User: The target is a thioredoxin-like fold domain-containing protein, or one domain of it: MDISVIKASLVNDFNGIKIGSDDAPKKIIEFMNLRCPYCKQWFEDSRTVLDQAVADGKVQRIIKLLDKDKISLQRGNVMHEYIRPDSDQALIQIQQAYDTQDIWGDFELEDVANYAENTLHFEQQANRELQQEIRNEAEQANIKFVPTVVIGEHIFDESIDEATLTSYLTE

The starting binder is a nanobody: QVQLVESGGGLVQPRGSLRLSCAASGFTSSILRTSWYRQAPGKEREMVSTIDFFDDETNYSDSVKGRFTISRDNAKNTVYLHMNSLKPEDTAVYYCNARRGFRNPWGQGTQVTVSS

The predicted pose of the binder on its target:
Amino acid sequence: MDISVIKASLVNDFNGIKIGSDDAPKKIIEFMNLRCPYCKQWFEDSRTVLDQAVADGKVQRIIKLLDKDKISLQRGNVMHEYIRPDSDQALIQIQQAYDTQDIWGDFELEDVANYAENTLHFEQQANRELQQEIRNEAEQANIKFVPTVVIGEHIFDESIDEATLTSYLTE
Amino acid sequence: QVQLVESGGGLVQPRGSLRLSCAASGFTSSILRTSWYRQAPGKEREMVSTIDFFDDETNYSDSVKGRFTISRDNAKNTVYLHMNSLKPEDTAVYYCNARRGFRNPWGQGTQVTVSS
């Protein structure tokens, strides 16, 4: 990923799914799509380290579910409508969506919505304005790929090694 | 863990063809993308071609587009690079890389030499 074109100063820390305290000394901002297998890998690989950093009050996670036009990612855009952006349950829902990604990830779009409602028992949320804000933010910041993760001046994707991630969380 | 072994390199005449193989072993279901890179003596390693496993989308560097084709055989856990219309400037060690997340292993490389 060519991070030299990303304008981190245009990435905000107030839109998205917030996990942890607004007063945490660091914010980790995670642009993700629920159909992206690289985003699933990031979510799973980083889980223990980030959960501990949040519990210790060191970081607030801000997850930005980014709608993508790429045909292979459009199923994620549908699933984003079912994540509660203002609930402690958001991480549980995201995990459930990733755990079942291989099932719904190739469905027709209507069937993705049906799966979310009838199998996962998710409720459709009024997320359209938030989704548009996140899409506009990513465009302005020149964020073209998911996952794109920002903490302070550091910008990376799922291929970061764990020691480097831990360093960024504690510096 | 995932291990990668390249094979199929050798000496070839200009305008000739070769097929390189990248055989994966271990936890191969964790691989999200396989890429071919090459490195000529005294030069930096450069991307040649990629294949994304979730949608089979392929990409090529401008220097090889139209001449090289990447493909995969899931039953054999192998990704191929079909190289046609070879030129002396294609002479390099060719490496494959598996993108998996935190750990992204490389093979040890296979030499391709196109005589001038």

Where do they meet?

Model: The target site includes helix residues Pro37, Tyr38, Gln41, Trp42, Asp45, Ser46 and Ser72, loop residue Lys70, and the largely acidic stretch from Asp157 to Leu165. All three nanobody CDR loops reach it. Numbering is sequential along each chain, with no antibody scheme. Every structure and outcome here is computed, not measured.

User: Is L32I with D55N predicted to strengthen or weaken the complex?

Model: To weaken it greatly. In the starting design, CDR1's Leu32 rests against target Pro37, Tyr38 and Gln41, while CDR2's Asp55 forms a salt bridge with Lys70 and a hydrogen bond to Ser72. The variant has no reliable pose, and this pair alone cannot show which mutation is responsible.

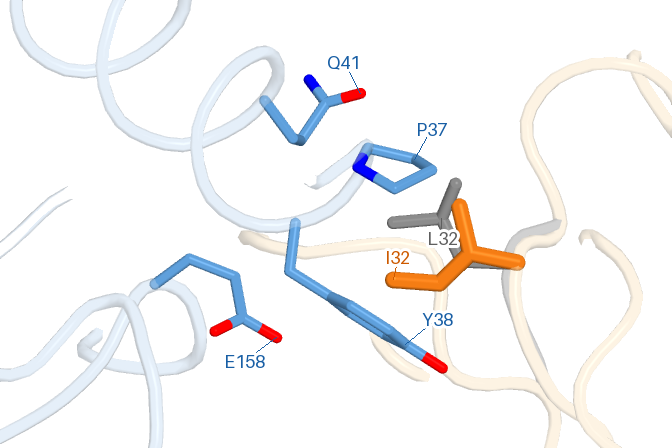
L32I laid onto the parent's pose near Pro37, Tyr38 and Gln41, with the old side chain gray, the new one orange and target residues blue. Dashes in these pictures mark polar contacts in a single prediction; some don't hold up in repeat predictions, and the text doesn't count them.

User: Is N104S likely to strengthen binding?

Model: No, it is predicted to weaken it. Asn104 in CDR3 only grazes target Ser159, and the shorter serine makes no lasting contact. Binder Leu32 also loses its packing on Gln41, so a small shift in the pose may contribute.

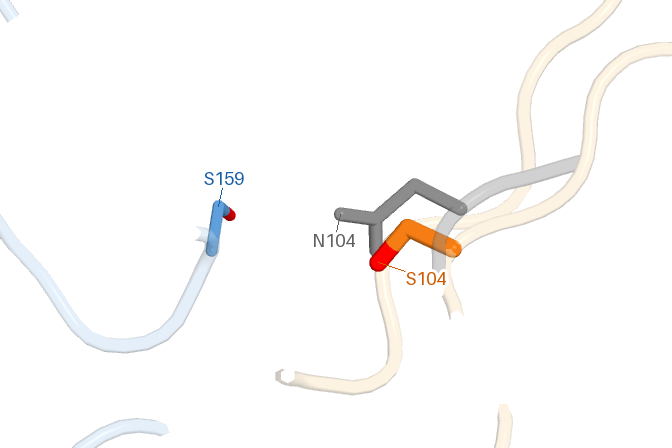
N104S beside target Ser159.

User: Is D55N alone predicted to give the better binder?

Model: No, a far worse one, with no dependable pose. Asparagine is about the size of aspartate and can still hydrogen-bond, but lacks the charge to pair with target Lys70. That suggests the charge matters, and this mutation could by itself account for the first variant's result.

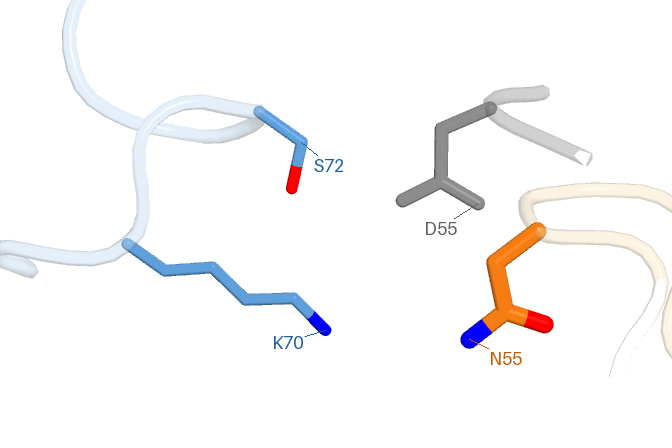
D55N with target Lys70 and Ser72.

User: Does R33G gain or lose affinity relative to the parent sequence?

Model: It gains predicted affinity and becomes the new parent sequence. Arg33 in CDR1 packs against target Tyr38 and hydrogen-bonds to it, whereas glycine hardly reaches it. Binder Arg99 also loses its salt bridge to Asp157. These losses do not explain the gain; perhaps removing a bulky side chain lets the loops settle more comfortably.

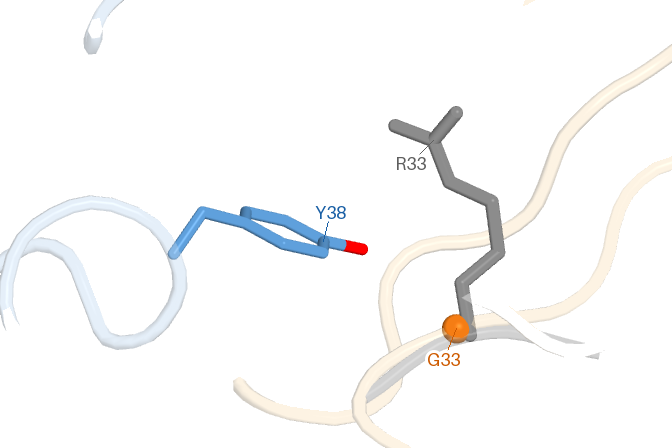
R33G next to target Tyr38.

User: In the model, does F102S tighten or loosen the complex?

Model: It loosens it severely. Phe102 in CDR3 nestles among target Trp42, Asp45, Ser46, Ile160, Glu162 and Leu165, with its backbone hydrogen-bonded to Asp45. Serine yields no convincing pose, probably because a small polar side chain cannot fill this partly hydrophobic pocket.

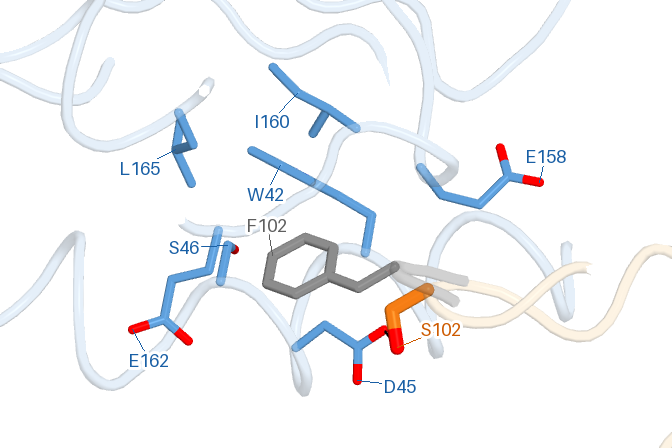
F102S among target Trp42, Asp45, Ser46, Ile160, Glu162 and Leu165.

User: Should F54W with N104S bind worse than the parent sequence?

Model: No, it is predicted to bind better, and both mutations are carried forward. In CDR2, Phe54 contacts target Pro37, Tyr38, Ser72 and Leu73. Tryptophan keeps the packing on the first two and hydrogen-bonds to Ser72, plausibly through its ring NH. Ser104 now packs against Ser159, and binder Arg99 regains Asp157, though Leu32 loses a backbone hydrogen bond to Tyr38. N104S alone was unfavorable on the earlier parent, but F54W is never tested alone, so the credit belongs to the pair.

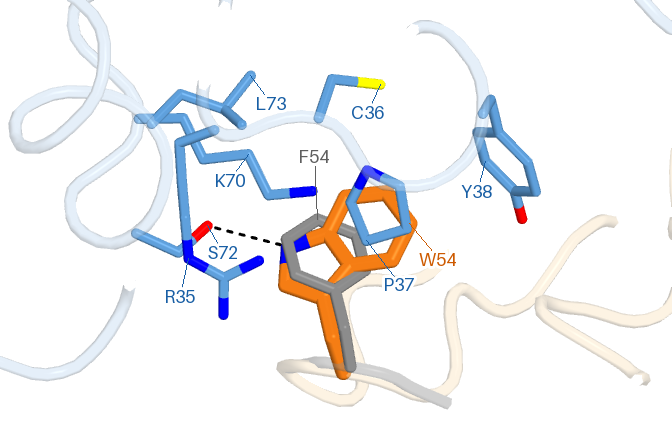
F54W with target Pro37, Tyr38, Ser72 and Leu73.

User: Does F102Y strengthen or weaken the modelled complex?

Model: It weakens it. Tyrosine keeps contact with target Asp45, Ile160 and Glu162 and adds a hydrogen bond to the Asp45 backbone, but loses Trp42, Ser46 and Leu165. Accommodating the hydroxyl seems to cost more in packing than the new bond repays.

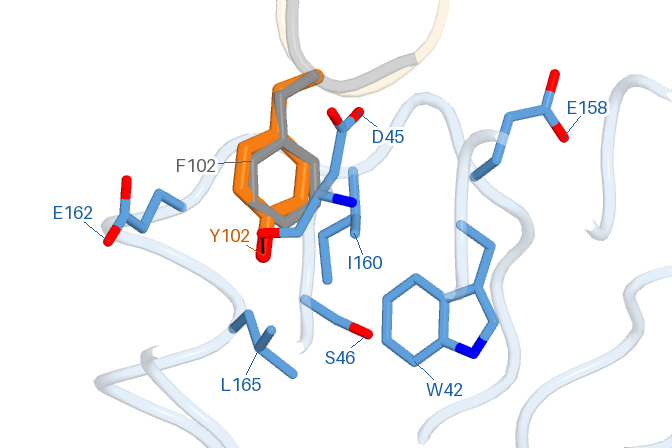
F102Y among target Trp42, Asp45, Ser46, Ile160 and Leu165.

User: Is L32V with F102W likely to strengthen binding?

Model: No, the prediction is much weaker binding. The shorter Val32 keeps target Pro37 and Tyr38 but loses Gln41, which takes a backbone hydrogen bond from binder Ser30. Trp102 reaches Val49 and hydrogen-bonds to the Ile160 backbone, yet gives up Trp42. The larger ring may fit the pocket poorly, although neither mutation is isolated.

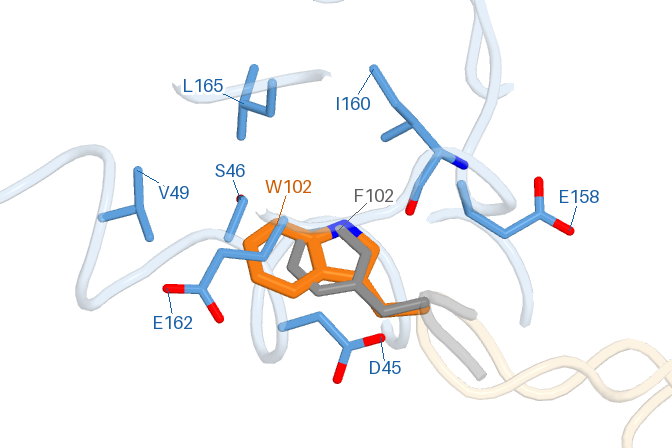
F102W with target Asp45, Ser46, Val49, Ile160 and Leu165.

User: Is the F102R variant predicted to be the better binder?

Model: No, it is predicted to be far worse, and no clear pose emerges. Target Asp45 and Glu162 might seem to invite a positive charge, but Phe102 also packs against Trp42, Ile160 and Leu165. A flexible, charged side chain is probably a poor substitute for the ring there.

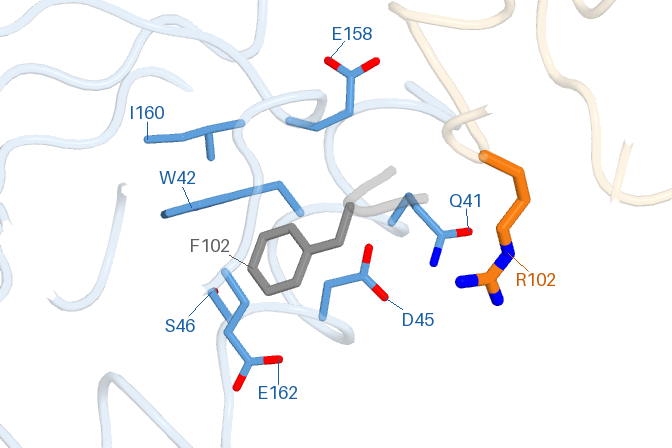
F102R laid onto the parent's pose near target Trp42, Asp45, Ile160 and Glu162.

User: Does L32I with S104G gain or lose affinity?

Model: It loses a great deal of predicted affinity. The parent's Leu32 lies on target Pro37, Tyr38 and Gln41, and Ser104 on Ser159; the variant cannot be placed with confidence. Isoleucine branches closer to the backbone and glycine makes a loop more flexible, so either could disturb the fit.

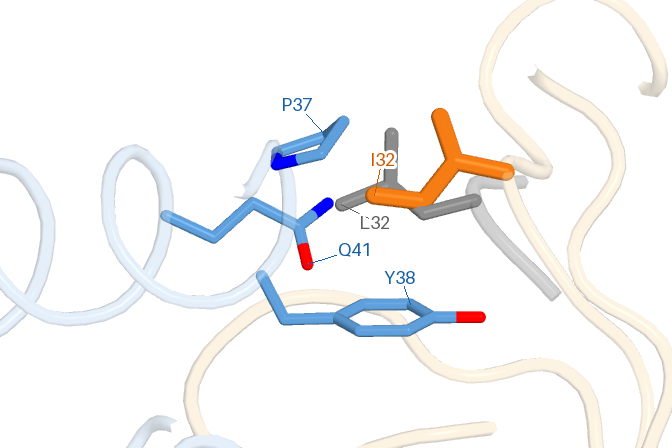
L32I beside target Pro37, Tyr38 and Gln41.

User: Does N97H tighten or loosen the computed complex?

Model: It tightens it, and this variant becomes the parent sequence. Asn97, at the base of CDR3, has no persistent target contact, and histidine only brushes Ser159. So light a touch hardly explains the gain, though the ring might help support the loop.

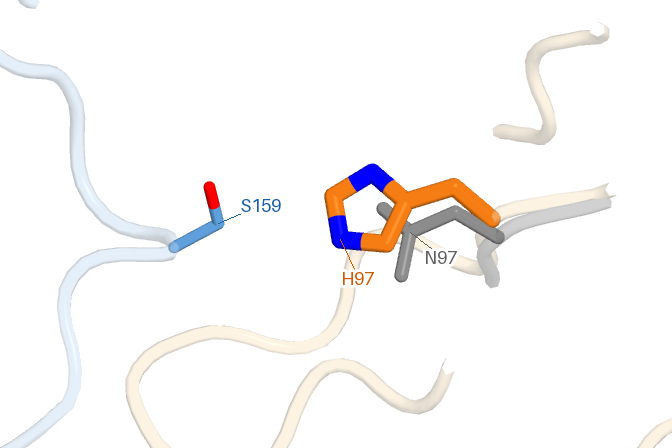
N97H near target Ser159.

User: Should R99W bind worse than the parent sequence?

Model: Yes, far worse in the prediction, with no trustworthy pose. Arg99 in CDR3 lies against target Tyr38 and forms salt bridges with Asp157 and Glu158. Tryptophan offers packing surface but no charge for those acids, and its bulk may also be hard to fit.

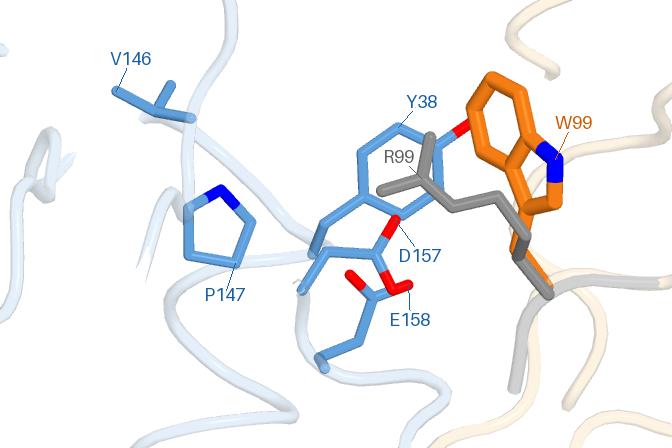
R99W laid onto the parent's pose near target Tyr38, Asp157 and Glu158.

User: Does L32S strengthen or weaken the predicted complex?

Model: Neither; it fares about the same, so the parent keeps Leu32. Serine retains target Tyr38 but loses Pro37 and Gln41, while binder Trp54 picks up packing against Arg35. Leucine's wider contacts appear dispensable, or are offset by that adjustment.

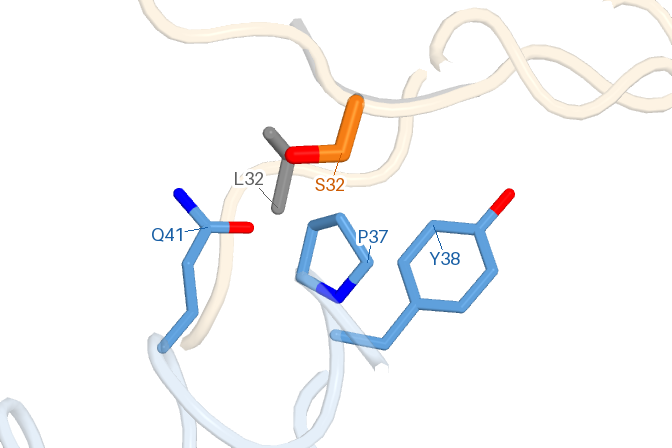
L32S with target Pro37, Tyr38 and Gln41.

User: Is R99A likely to strengthen binding?

Model: No, it is expected to weaken it sharply. Alanine still touches target Tyr38, and binder Ser104 gains a hydrogen bond to Ser159, but the salt bridges to Asp157 and Glu158 disappear. With both a small and a large neutral replacement faring badly, arginine's charge is the likely requirement.

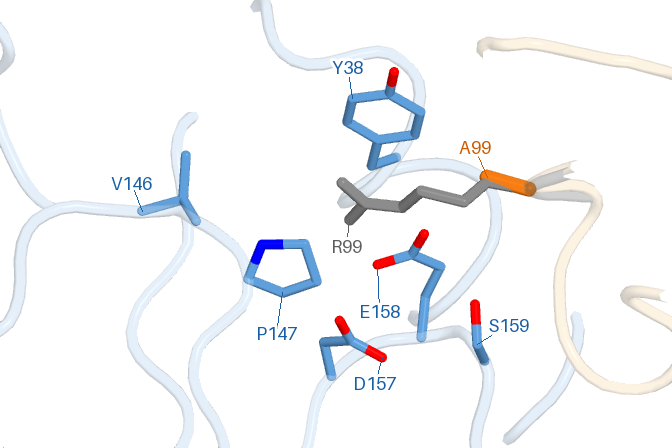
R99A with target Tyr38, Asp157, Glu158 and Ser159.

User: Is G101E predicted to make a better binder?

Model: No, a much worse one, without a credible pose. Gly101 in CDR3 skims target Gln41, Asp45, Glu158 and Ser159. Glutamate would put bulk and negative charge near those acids, and might also disfavor a backbone shape that glycine allows.

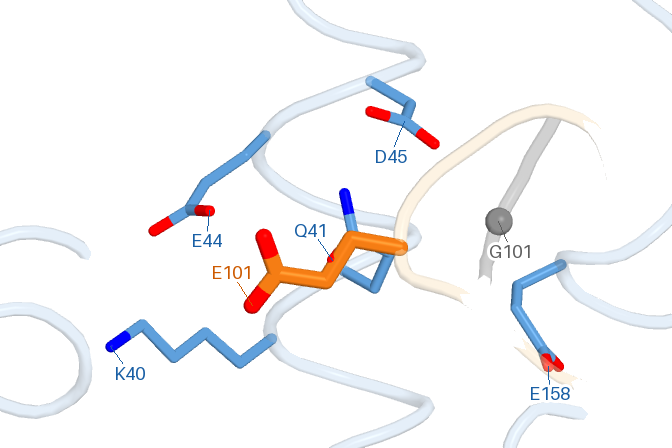
G101E laid onto the parent's pose near target Gln41, Asp45 and Glu158.

User: Does L32F with D55Q gain or lose affinity against the parent sequence?

Model: Its predicted affinity falls steeply. Phe32 packs against target Tyr38 and Gln41 and gains a backbone hydrogen bond to Tyr38, but loses Pro37. Gln55 keeps Ser72 but has no salt bridge to Lys70, and binder Asp52 loses its own. Trp54 trades its Ser72 hydrogen bond for packing on Ser72 and Leu73, and the nanobody's framework Tyr37 loses a hydrogen bond to the backbone of target Met1. The lost charge echoes D55N, though L32F may contribute.

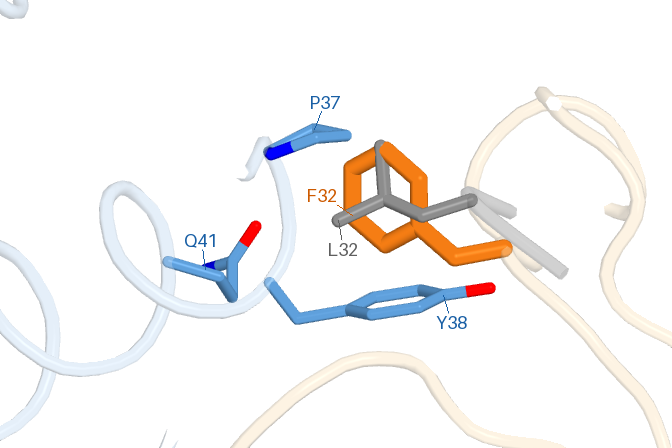
L32F beside target Pro37, Tyr38 and Gln41.

User: In the model, does W54D tighten or loosen the complex?

Model: It loosens it. Aspartate keeps target Pro37 and forms a salt bridge with Arg35, but loses Tyr38 and the hydrogen bond to Ser72. Neighboring binder Asp55 loses Ser72 too, while Leu32 gains a backbone hydrogen bond to Tyr38. The new bonds apparently do not make up for the aromatic ring.

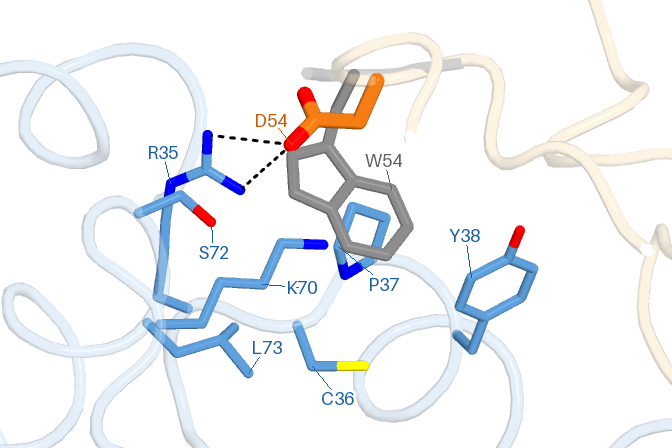
W54D among target Arg35, Pro37, Tyr38 and Ser72.

User: Which design comes out best overall?

Model: The one carrying R33G, F54W, N97H and N104S, which has a confidently modelled interface and is predicted to bind far better than the start: QVQLVESGGGLVQPRGSLRLSCAASGFTSSILGTSWYRQAPGKEREMVSTIDFWDDETNYSDSVKGRFTISRDNAKNTVYLHMNSLKPEDTAVYYCHARRGFRSPWGQGTQVTVSS

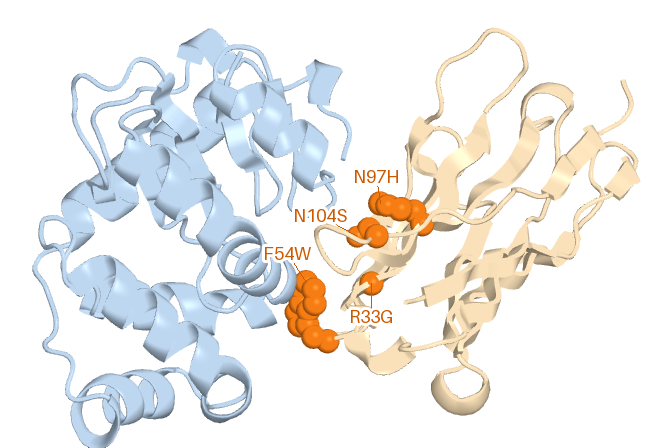
The final complex, with the target pale blue, the binder pale orange and side chains that differ from the start as orange spheres.

User: What does this target want from a binder?

Model: The predictions favor a hydrophobic anchor supported by matched charges. The anchor is binder Phe102, in the pocket lined by target Trp42, Ile160 and Leu165. Binder Arg99 supplies positive charge for Asp157 and Glu158, while Asp55, alongside Asp52 and Glu57, supplies negative charge for Lys70. Position 54 favors an aromatic ring against target Pro37 and Tyr38, with tryptophan also bonding to Ser72.

Around that core, the predictions favor glycine over arginine at binder position 33 and histidine over asparagine at 97, for reasons the contacts leave unclear. Ser104 is favored only in the variants that also carry R33G and F54W, and position 32 accepts serine about as well as leucine.

They disfavor neutralizing Asp55 or Arg99, putting glutamate at 101 or aspartate at 54, and replacing Phe102, even with tyrosine. On this surface, a new hydrogen bond or salt bridge is no sure gain when it costs aromatic packing.